Fitting a nanobody to a NIPSNAP family protein

A surface that mixes oily and charged groups poses a double problem for a binder. Nonpolar side chains favor burial, but a charged or polar group buried beside them loses its water and needs a new partner. The site considered here, on a NIPSNAP family protein from Chloroflexota, is such a surface, with aromatic and aliphatic residues set among arginines and carboxylates on helices, strands and loops.

The target sequence, which may be one domain of the protein, is: MICFYSNQRKVNVIYELRIYECFAGKLSNLHDRFANHTMKLFEKQGITNIGYWVTDVGPNSNELTYILGFKDAAHRTKSWENFRNDPEWQKVFEESHADGIIVKNVRNQILIPTPYSPVK

The starting nanobody is: QVQLQESGGGSVQAGGSLTLSCAASGYTSDGIIIGWFRQAPGKENEGVAAINIDSGSTTYADSVKGRFTISRDNAKDTVYLRMNSLKPEDTAIYYCASFTQWETSDNQRPYWGQGTQVTVSS

Structure prediction before any mutation:
């Protein structure tokens, strides 16, 4: 009579950790671009903003750390493609370079929550 | 894969002109930006000029506006930096860099050239 099925009905939500290291003196320019433009443009493309942090203690303080959420890998692939091809983003990106290039490099990881994570 | 090679550096007197070249190949996507950067002894790397290959839009650091011009030759896959009215403070190693896959891609950094020395004597 008892029929136990795994609660694996959820599509695996995935998260993407991104760390932007900036050229000297450019972190504030990056913050302005994200606060005024990029976060809205992510949501326009169906990308979920999870959180944004600066390094308080760590090996590098000239960086922005943030996490995005996606429905699944296919959604991530399509959403990034749509974001890169968005003329509004392309204009914002181009205009943000009026005072020079901001971002020196990007590191990322694609993450799946553990079963005990409060963020699922 | 993007490959960059700078040339055209050298020594000139103040007030003179030089043109740097960045031979760039391997472009495969829209939104390519090629930038020139410079590093003087004891100073941090600073952006000088940039050009968006697709739109042709250009940007310049305030310190070089009106004196430097960035341009491209799509037939040769070459980006140029024409530097006029050179000053001793323009003395630096000049690098070109390609920002073809950065910010929205996985674990990306700009591709950098080897650099070319510019020396401006008074």
């Amino acid at each position: 009579m008892i029929c136990f099925y795994s609660n694996q009905r959820k599509v695996n939500v995935i998260y993407e950790l991104r760390i932007y290291e900036c050229f000297a003196g450019k972190l504030s320019n990056l913050h302005d671009r994200f606060a005024n433009h990029t976060m809205k443009l992510f949501e326009k493309q169906g990308i979920t903003n999870i959180g944004y942090w600066v390094t308080d203690v760590g090996p590098n303080s000239n960086e922005l750390t943030y996490i995005l959420g996606f429905k699944d890998a296919a959604h991530r692939t399509k959403s990034w493609e749509n974001f890169r091809n968005d003329p509004e983003w392309q204009k914002v990106f181009e205009e943000s370079h009026a005072d020079g290039i901001i971002v020196k490099n990007v590191r990322n990881q694609i993450l799946i929550p553990t079963p005990y994570s409060p963020v699922k | 894969q993007v490959q960059l090679q700078e040339s055209g550096g050298g020594s000139v007197q103040a007030g003179g002109s030089l043109t740097l070249s960045c031979a760039a190949s391997g472009y495969t996507s829209d939104g390519i930006i090629i930038g020139w950067f410079r590093q003087a002894p004891g100073k941090e790397n600073e952006g000088v000029a940039a050009i968006n290959i697709d739109s042709g839009s250009t940007t310049y650091a305030d310190s070089v506006k009106g004196r430097f011009t960035i341009s491209r030759d799509n037939a040769k896959d070459t980006v140029y930096l024409r530097m006029n009215s050179l000053k001793p403070e323009d003395t630096a190693i000049y690098y070109c860099a390609s920002f073809t896959q950065w910010e929205t891609s996985d674990n990306q950094r700009p591709y950098w050239g080897q650099g070319t020395q510019v020396t401006v004597s008074s």

All structures and effects on binding described here come from computation, not from experiment. Residues are numbered sequentially along each chain, not by an antibody scheme. Each step mutates the nanobody and is compared with the baseline, the best design so far.

Step 1 makes F99Y+E103T in CDR3, the third binding loop. The starting nanobody has no reliable pose, so neither old residue has assignable contacts. Predicted affinity falls. The added hydroxyl and lost charge leave the pose uncertain, and no structural reason can be given.

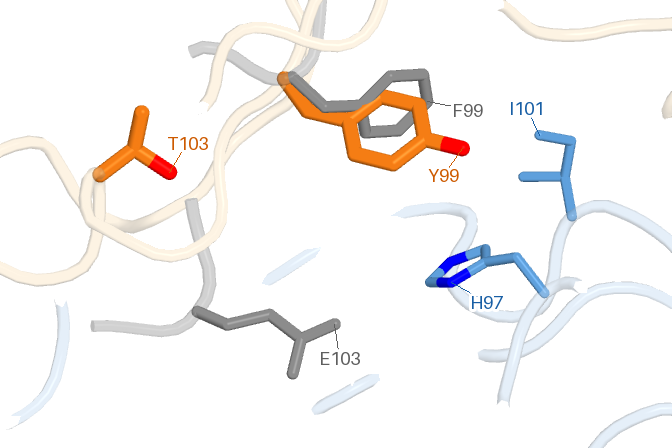
F99Y+E103T near target His97 and Ile101, with the old binder laid onto the new pose; in close-ups, old side chains are gray, new ones orange and target residues blue. Dashes in these pictures mark polar contacts in a single prediction; the text counts only contacts that most of the models share.

Step 2 tries S105G+P110A at two more CDR3 residues without known partners. Again predicted affinity falls, and no dependable pose emerges. Both mutations give the backbone more freedom, which may make the loop costlier to order.

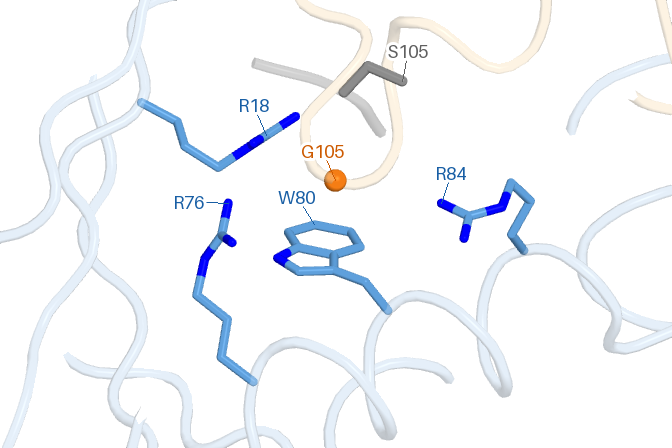
S105G with target Arg18, Arg76, Trp80 and Arg84.

In step 3, I33F+T104N puts an aromatic ring in CDR1 and an amide in CDR3, where the old contacts are likewise unknown. The result is a fall in predicted affinity, with no trustworthy interface to explain it.

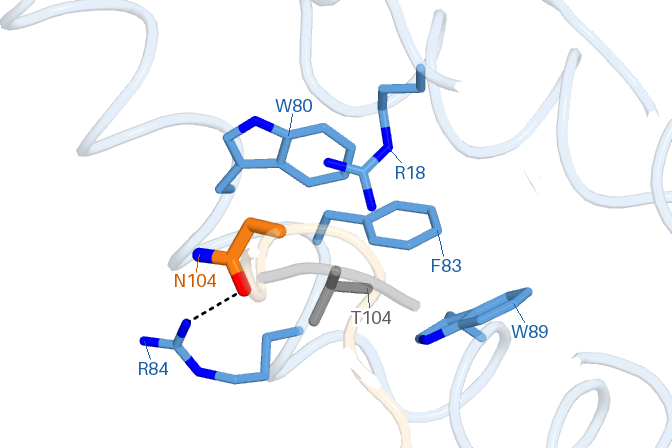
T104N with target Arg18, Trp80, Phe83, Arg84 and Trp89.

Step 4, S55Y+E103D, enlarges a CDR2 serine and shortens a CDR3 acid, neither yet placed against the target. Predicted affinity drops, and the pose remains unresolved. Both changes tried at position 103 accompany losses, though neither is tested alone.

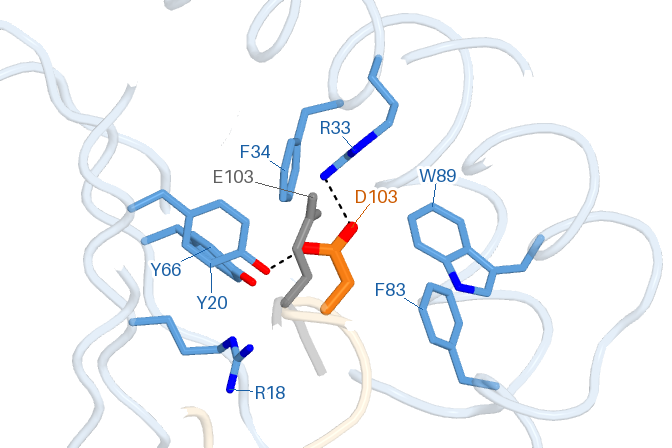
E103D with target residues including Arg18, Tyr20, Arg33 and Phe83.

Step 5 introduces I33P+A50S in CDR1 and CDR2, again with no defined contacts to start from. Predicted affinity is essentially unchanged. The docking is still uncertain, and the starting sequence remains the baseline.

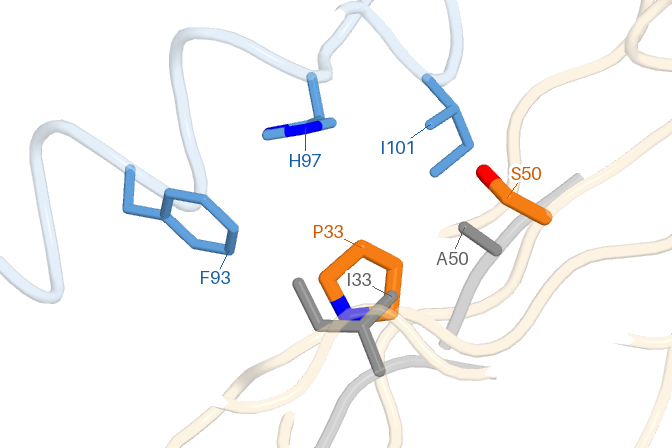
I33P+A50S with target Phe93, His97 and Ile101.

Step 6 combines I53L in CDR2 with Q108W in CDR3, where neither old residue has an established partner. Predicted affinity rises sharply, a definite pose appears, and this design becomes the baseline. Binder Leu53 makes no consistent contact. Binder Trp108, however, lies against target Val103, Asn105 and Val106, and forms a main-chain hydrogen bond with the main chain of that Val106. The broad indole plausibly anchors CDR3 along this target strand, although an indirect contribution from I53L cannot be excluded.

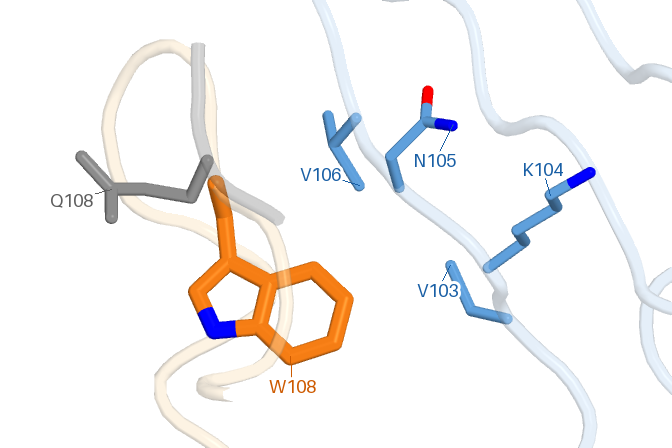
Q108W with target Val103, Lys104, Asn105 and Val106.

Step 7 tests F99M+S105F. Binder Phe99 rests on target Phe23 and Ile101, while binder Ser105 has a backbone hydrogen bond to target Arg18. Predicted affinity falls steeply, and the pose is no longer reliable. A flexible methionine may fill the ring's place poorly, or phenylalanine may crowd the loop near the arginine.

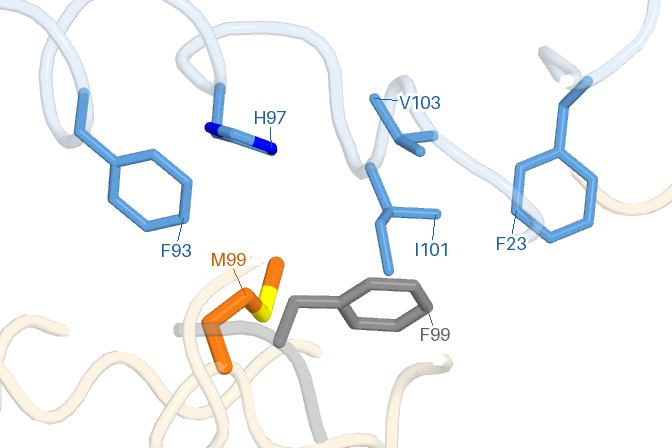
F99M with target Phe23, Phe93, His97, Ile101 and Val103.

Step 8 is I33L+P110W. Binder Ile33 sits against target Phe93, His97 and Ile101, and binder Pro110 only grazes target Lys104. A large fall in predicted affinity follows, along with loss of the defined pose. Leucine is as oily as isoleucine but branches differently, and tryptophan lacks proline's backbone constraint, so either could disturb the fit.

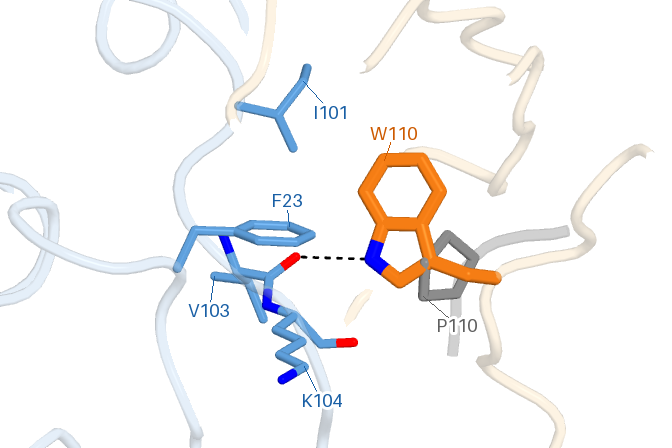
P110W with target Phe23, Ile101, Val103 and Lys104.

In step 9, I33T+F99Y adds hydroxyl groups at two binder positions that both touch target Ile101, the first also meeting Phe93 and His97 and the second Phe23. Predicted affinity drops markedly. With the pose uncertain no new contacts can be read, but burying polar groups on this largely nonpolar patch is a plausible cost.

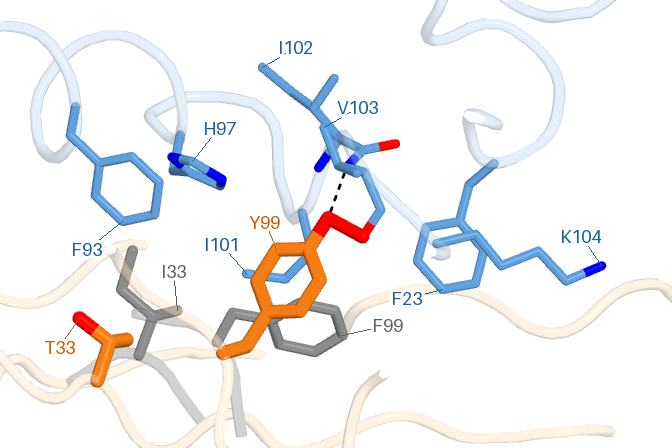
I33T+F99Y with target residues including Phe23, Phe93, His97 and Ile101.

Step 10 makes F99V+Q101P. Binder Phe99 covers target Phe23 and Ile101, and binder Gln101 lies along target Trp89, Gln90 and Phe93, with a backbone hydrogen bond to the tryptophan. Predicted affinity rises, and both mutations enter the baseline. Val99 keeps target Ile101 and exchanges Phe23 for Phe93. Pro101 retains the hydrogen bond and the packing against target Gln90 and Phe93.

Elsewhere, binder Arg109 gains contact with target Asn105, while hydrogen bonds are lost from binder Glu103 and Ser105 to target Arg18 and from binder Asn107 to target Asn108. A compact valine and a rigid proline may seat the loop well enough to outweigh these losses.

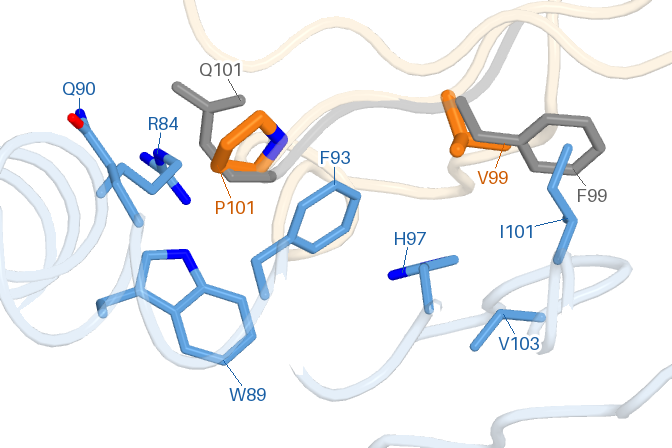
F99V+Q101P with target residues including Trp89, Gln90, Phe93 and Ile101.

Step 11, P101Q+P110I, replaces two CDR3 prolines. Binder Pro101 contacts target Trp89, Gln90 and Phe93, whereas Pro110 just brushes target Val103 and Lys104. Predicted affinity falls heavily. Of those partners, the restored Gln101 keeps only Phe93. Ile110 gains packing with target Phe23 and a main-chain hydrogen bond to Lys104, and binder Trp108 reaches target Asn105. These gains do not compensate, perhaps because the prolines help to hold the loop in shape.

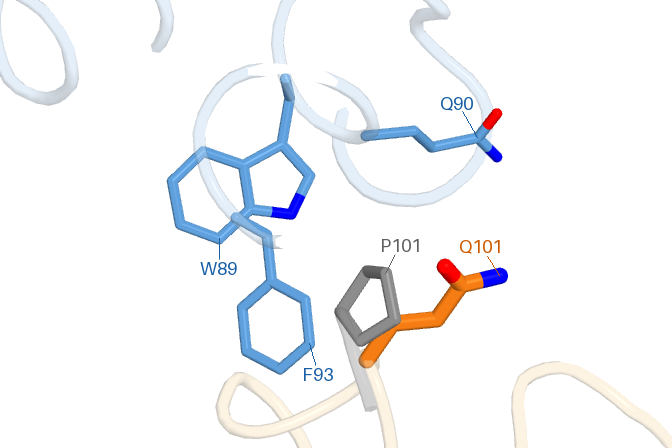
P101Q with target Trp89, Gln90 and Phe93.

Step 12 applies I33F+D106N. Binder Ile33 touches target Phe93, His97 and Ile101. Binder Asp106 forms a salt bridge with target Arg76 and both packs against and hydrogen bonds to target Asn108, but it also lies near the like charge of target Glu16. The fall in predicted affinity is large.

Asn106 keeps the contacts with target Asn108 and escapes the repulsion, but gives up the salt bridge. Phe33 trades target Ile101 for Glu94. Binder Glu103 regains its bond to target Arg18, while binder Asn52 loses contact with target Glu94 and binder Thr104 its backbone bond to target Arg84. Both the lost charge pair and the bulkier ring could contribute.

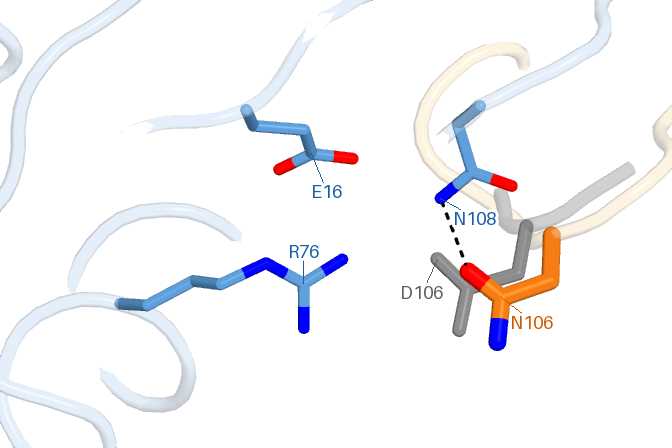
D106N with target Glu16, Arg76 and Asn108.

Step 13 pairs the same amide with a different mutation, as S105W+D106N. Binder Ser105 lightly touches target Arg18, Arg84 and Val106, and Asp106 has the contacts just described. Once more predicted affinity falls sharply. Trp105 lies against target Arg84, and Asn106 hydrogen bonds to both target Arg76 and Asn108. A neutral bond may be a poor substitute for the salt bridge, and the indole may strain the loop.

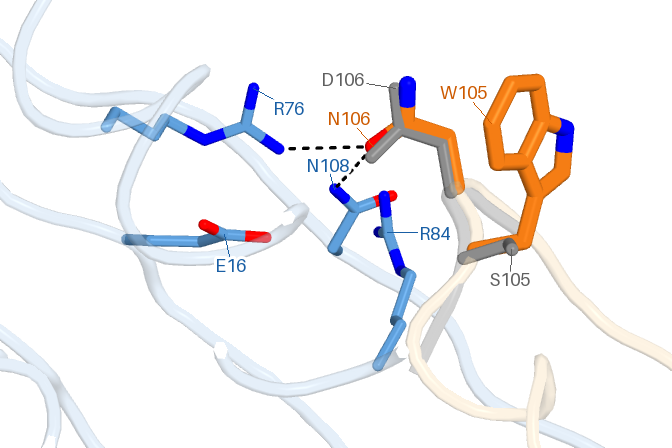
S105W+D106N with target Glu16, Arg76, Arg84 and Asn108.

Step 14, D30S+D54N, removes a negative charge from each of CDR1 and CDR2. Neither aspartate has a steady contact with the target. Predicted affinity rises, making this the baseline. Ser30 only skims target Gln90, but Asn54 hydrogen bonds to target Glu94, as binder Asn52 now does in place of simple packing. Binder Thr59 gains a hydrogen bond to the backbone of target Ala98 and rests against Asp99, while binder Ile33 loses target Phe93 and binder Ala50 loses target Ile101. The likely explanation is that shedding negative charge lets CDR2 approach an acidic surface and offer it hydrogen bond donors.

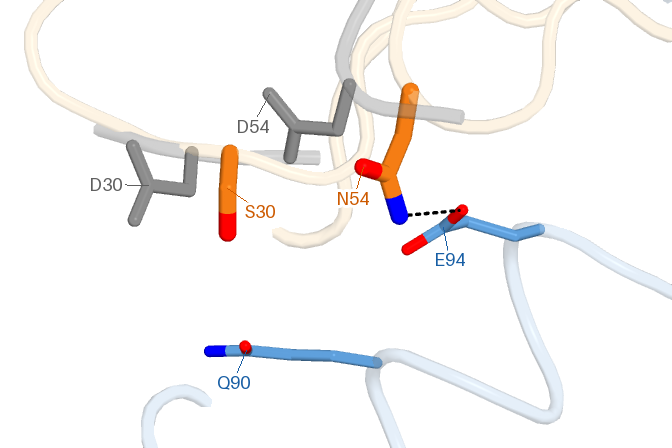
D30S+D54N with target Gln90 and Glu94.

Step 15 makes T100F+W108F in CDR3. Binder Thr100 has marginal contact with target Phe93, and binder Trp108 lies on target Val103 and Val106, with its main-chain bond to the latter. Predicted affinity drops steeply. Yet Phe100 touches just as lightly, Phe108 keeps the tryptophan's partners, and binder Arg109 and Pro110 even gain packing. The contacts do not explain the loss; the smaller ring at 108 may bury less surface, or the ring at 100 may distort the loop.

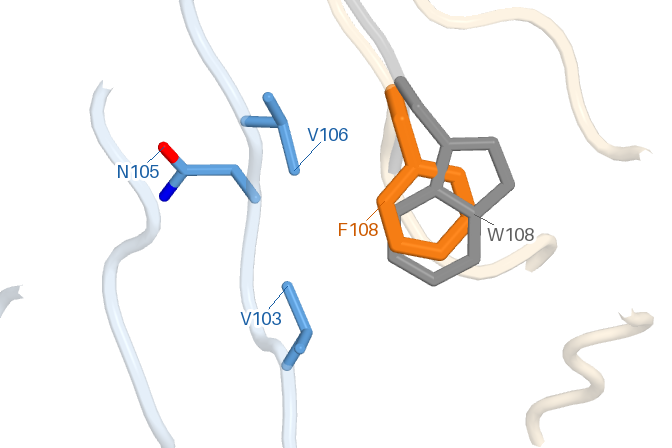
W108F with target Val103, Asn105 and Val106.

Step 16 is T59N+D106T. Binder Thr59 in CDR2 lies against target Ala98 and Asp99 and bonds to the alanine's backbone, while binder Asp106 engages target Arg76 and Asn108. Predicted affinity falls. Asn59 preserves the packing and bonds instead to the backbone of target His97 and Gly100. Thr106 still touches target Asn108 but loses both the hydrogen bond and the salt bridge, making it the likelier cause.

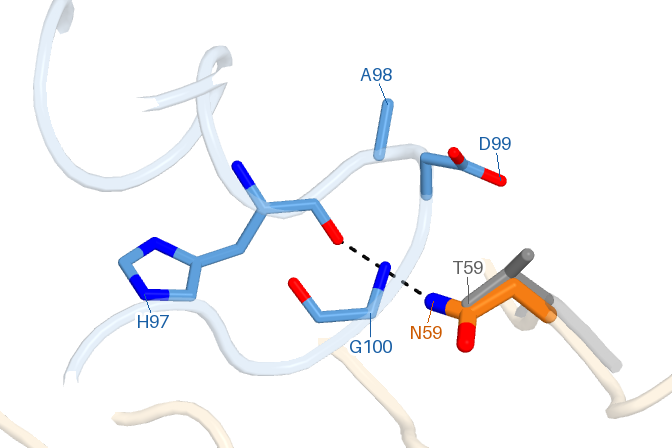
T59N with target His97, Ala98, Asp99 and Gly100.

In step 17, P101K+D106L alters two contact points of CDR3. Binder Pro101 here packs against target Trp89, Gln90 and Phe93 and keeps its backbone bond to Trp89, and Asp106 is paired as before. The design suffers a large fall in predicted affinity. Lys101 loses target Trp89, and Leu106 scarcely meets target Glu16, Arg76 and Asn108. Binder Thr59 also leaves target Ala98, although binder Trp108 and Arg109 gain contact with target Asn105. A looser loop and an oily side chain among polar groups probably both carry a cost.

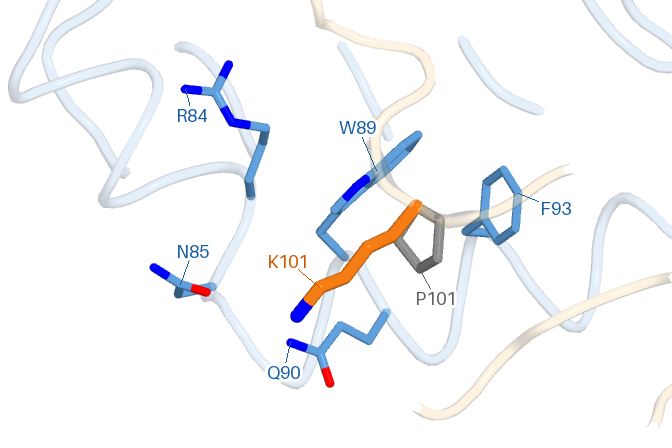
P101K with target Arg84, Asn85, Trp89, Gln90 and Phe93.

Step 18 tests I34L+D106N. Binder Ile34 in CDR1 makes only faint contact with target Ile101, and Asp106 holds its salt bridge to target Arg76. Predicted affinity falls. Leu34 is equally peripheral, Asn106 hydrogen bonds to target Arg76 and Asn108, and packing is gained by binder Glu103 on target Tyr20 and binder Trp108 on target Asn105. The missing salt bridge is the simplest explanation and fits every replacement of Asp106, although Leu34 could also affect the nanobody's own core.

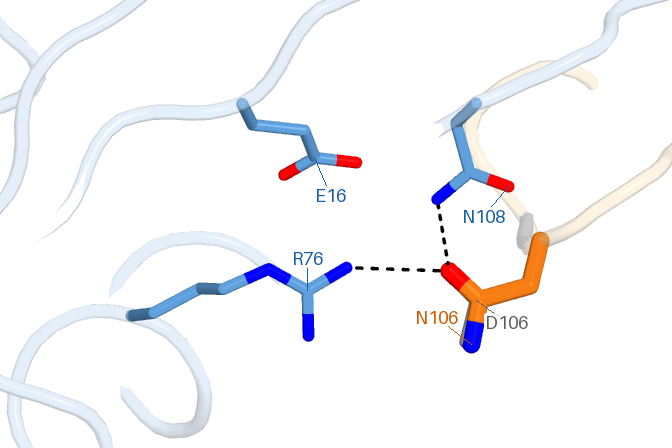
D106N with target Glu16, Arg76 and Asn108.

The best design is therefore that of step 14, carrying D30S+I53L+D54N+F99V+Q101P+Q108W. Its modelled interface is confident, and its predicted affinity is far above that of the start.

Its sequence is: QVQLQESGGGSVQAGGSLTLSCAASGYTSSGIIIGWFRQAPGKENEGVAAINLNSGSTTYADSVKGRFTISRDNAKDTVYLRMNSLKPEDTAIYYCASVTPWETSDNWRPYWGQGTQVTVSS

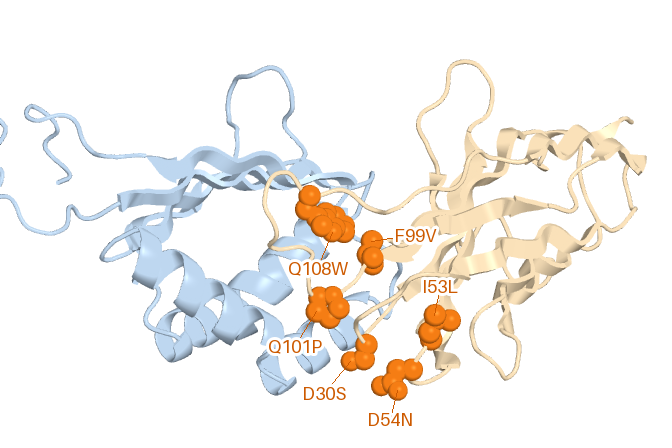
The final complex, with the target pale blue, the binder pale orange and side chains that differ from the start shown as orange spheres.

For this target, the predictions favor a nonpolar center with well-matched polar groups around it. Compact, branched side chains at binder positions 33 and 99 suit the patch around target His97 and Ile101, while framework Phe37 and Trp112 cover target Phe23. Binder position 108 favors tryptophan along the strand at target Val103 and Val106, and position 101 favors proline against target Trp89, Gln90 and Phe93. Binder Trp102 and Thr104 add contacts with target Arg84.

Charge is best placed according to the local surface. Binder Asp106 pairs with target Arg76, apparently worth the nearness of Glu16, and binder Glu103 pairs with target Arg33. Near target Glu94 and Asp99, the models prefer neutral hydrogen bond donors such as binder Asn52, Asn54 and Thr59. They argue against neutralizing binder position 106, adding hydroxyls at 33 and 99, placing large rings at 33, 100 or 105, shrinking Trp108, and replacing the prolines at 101 and 110. Because every mutation is tested in a pair, each of these preferences remains an inference.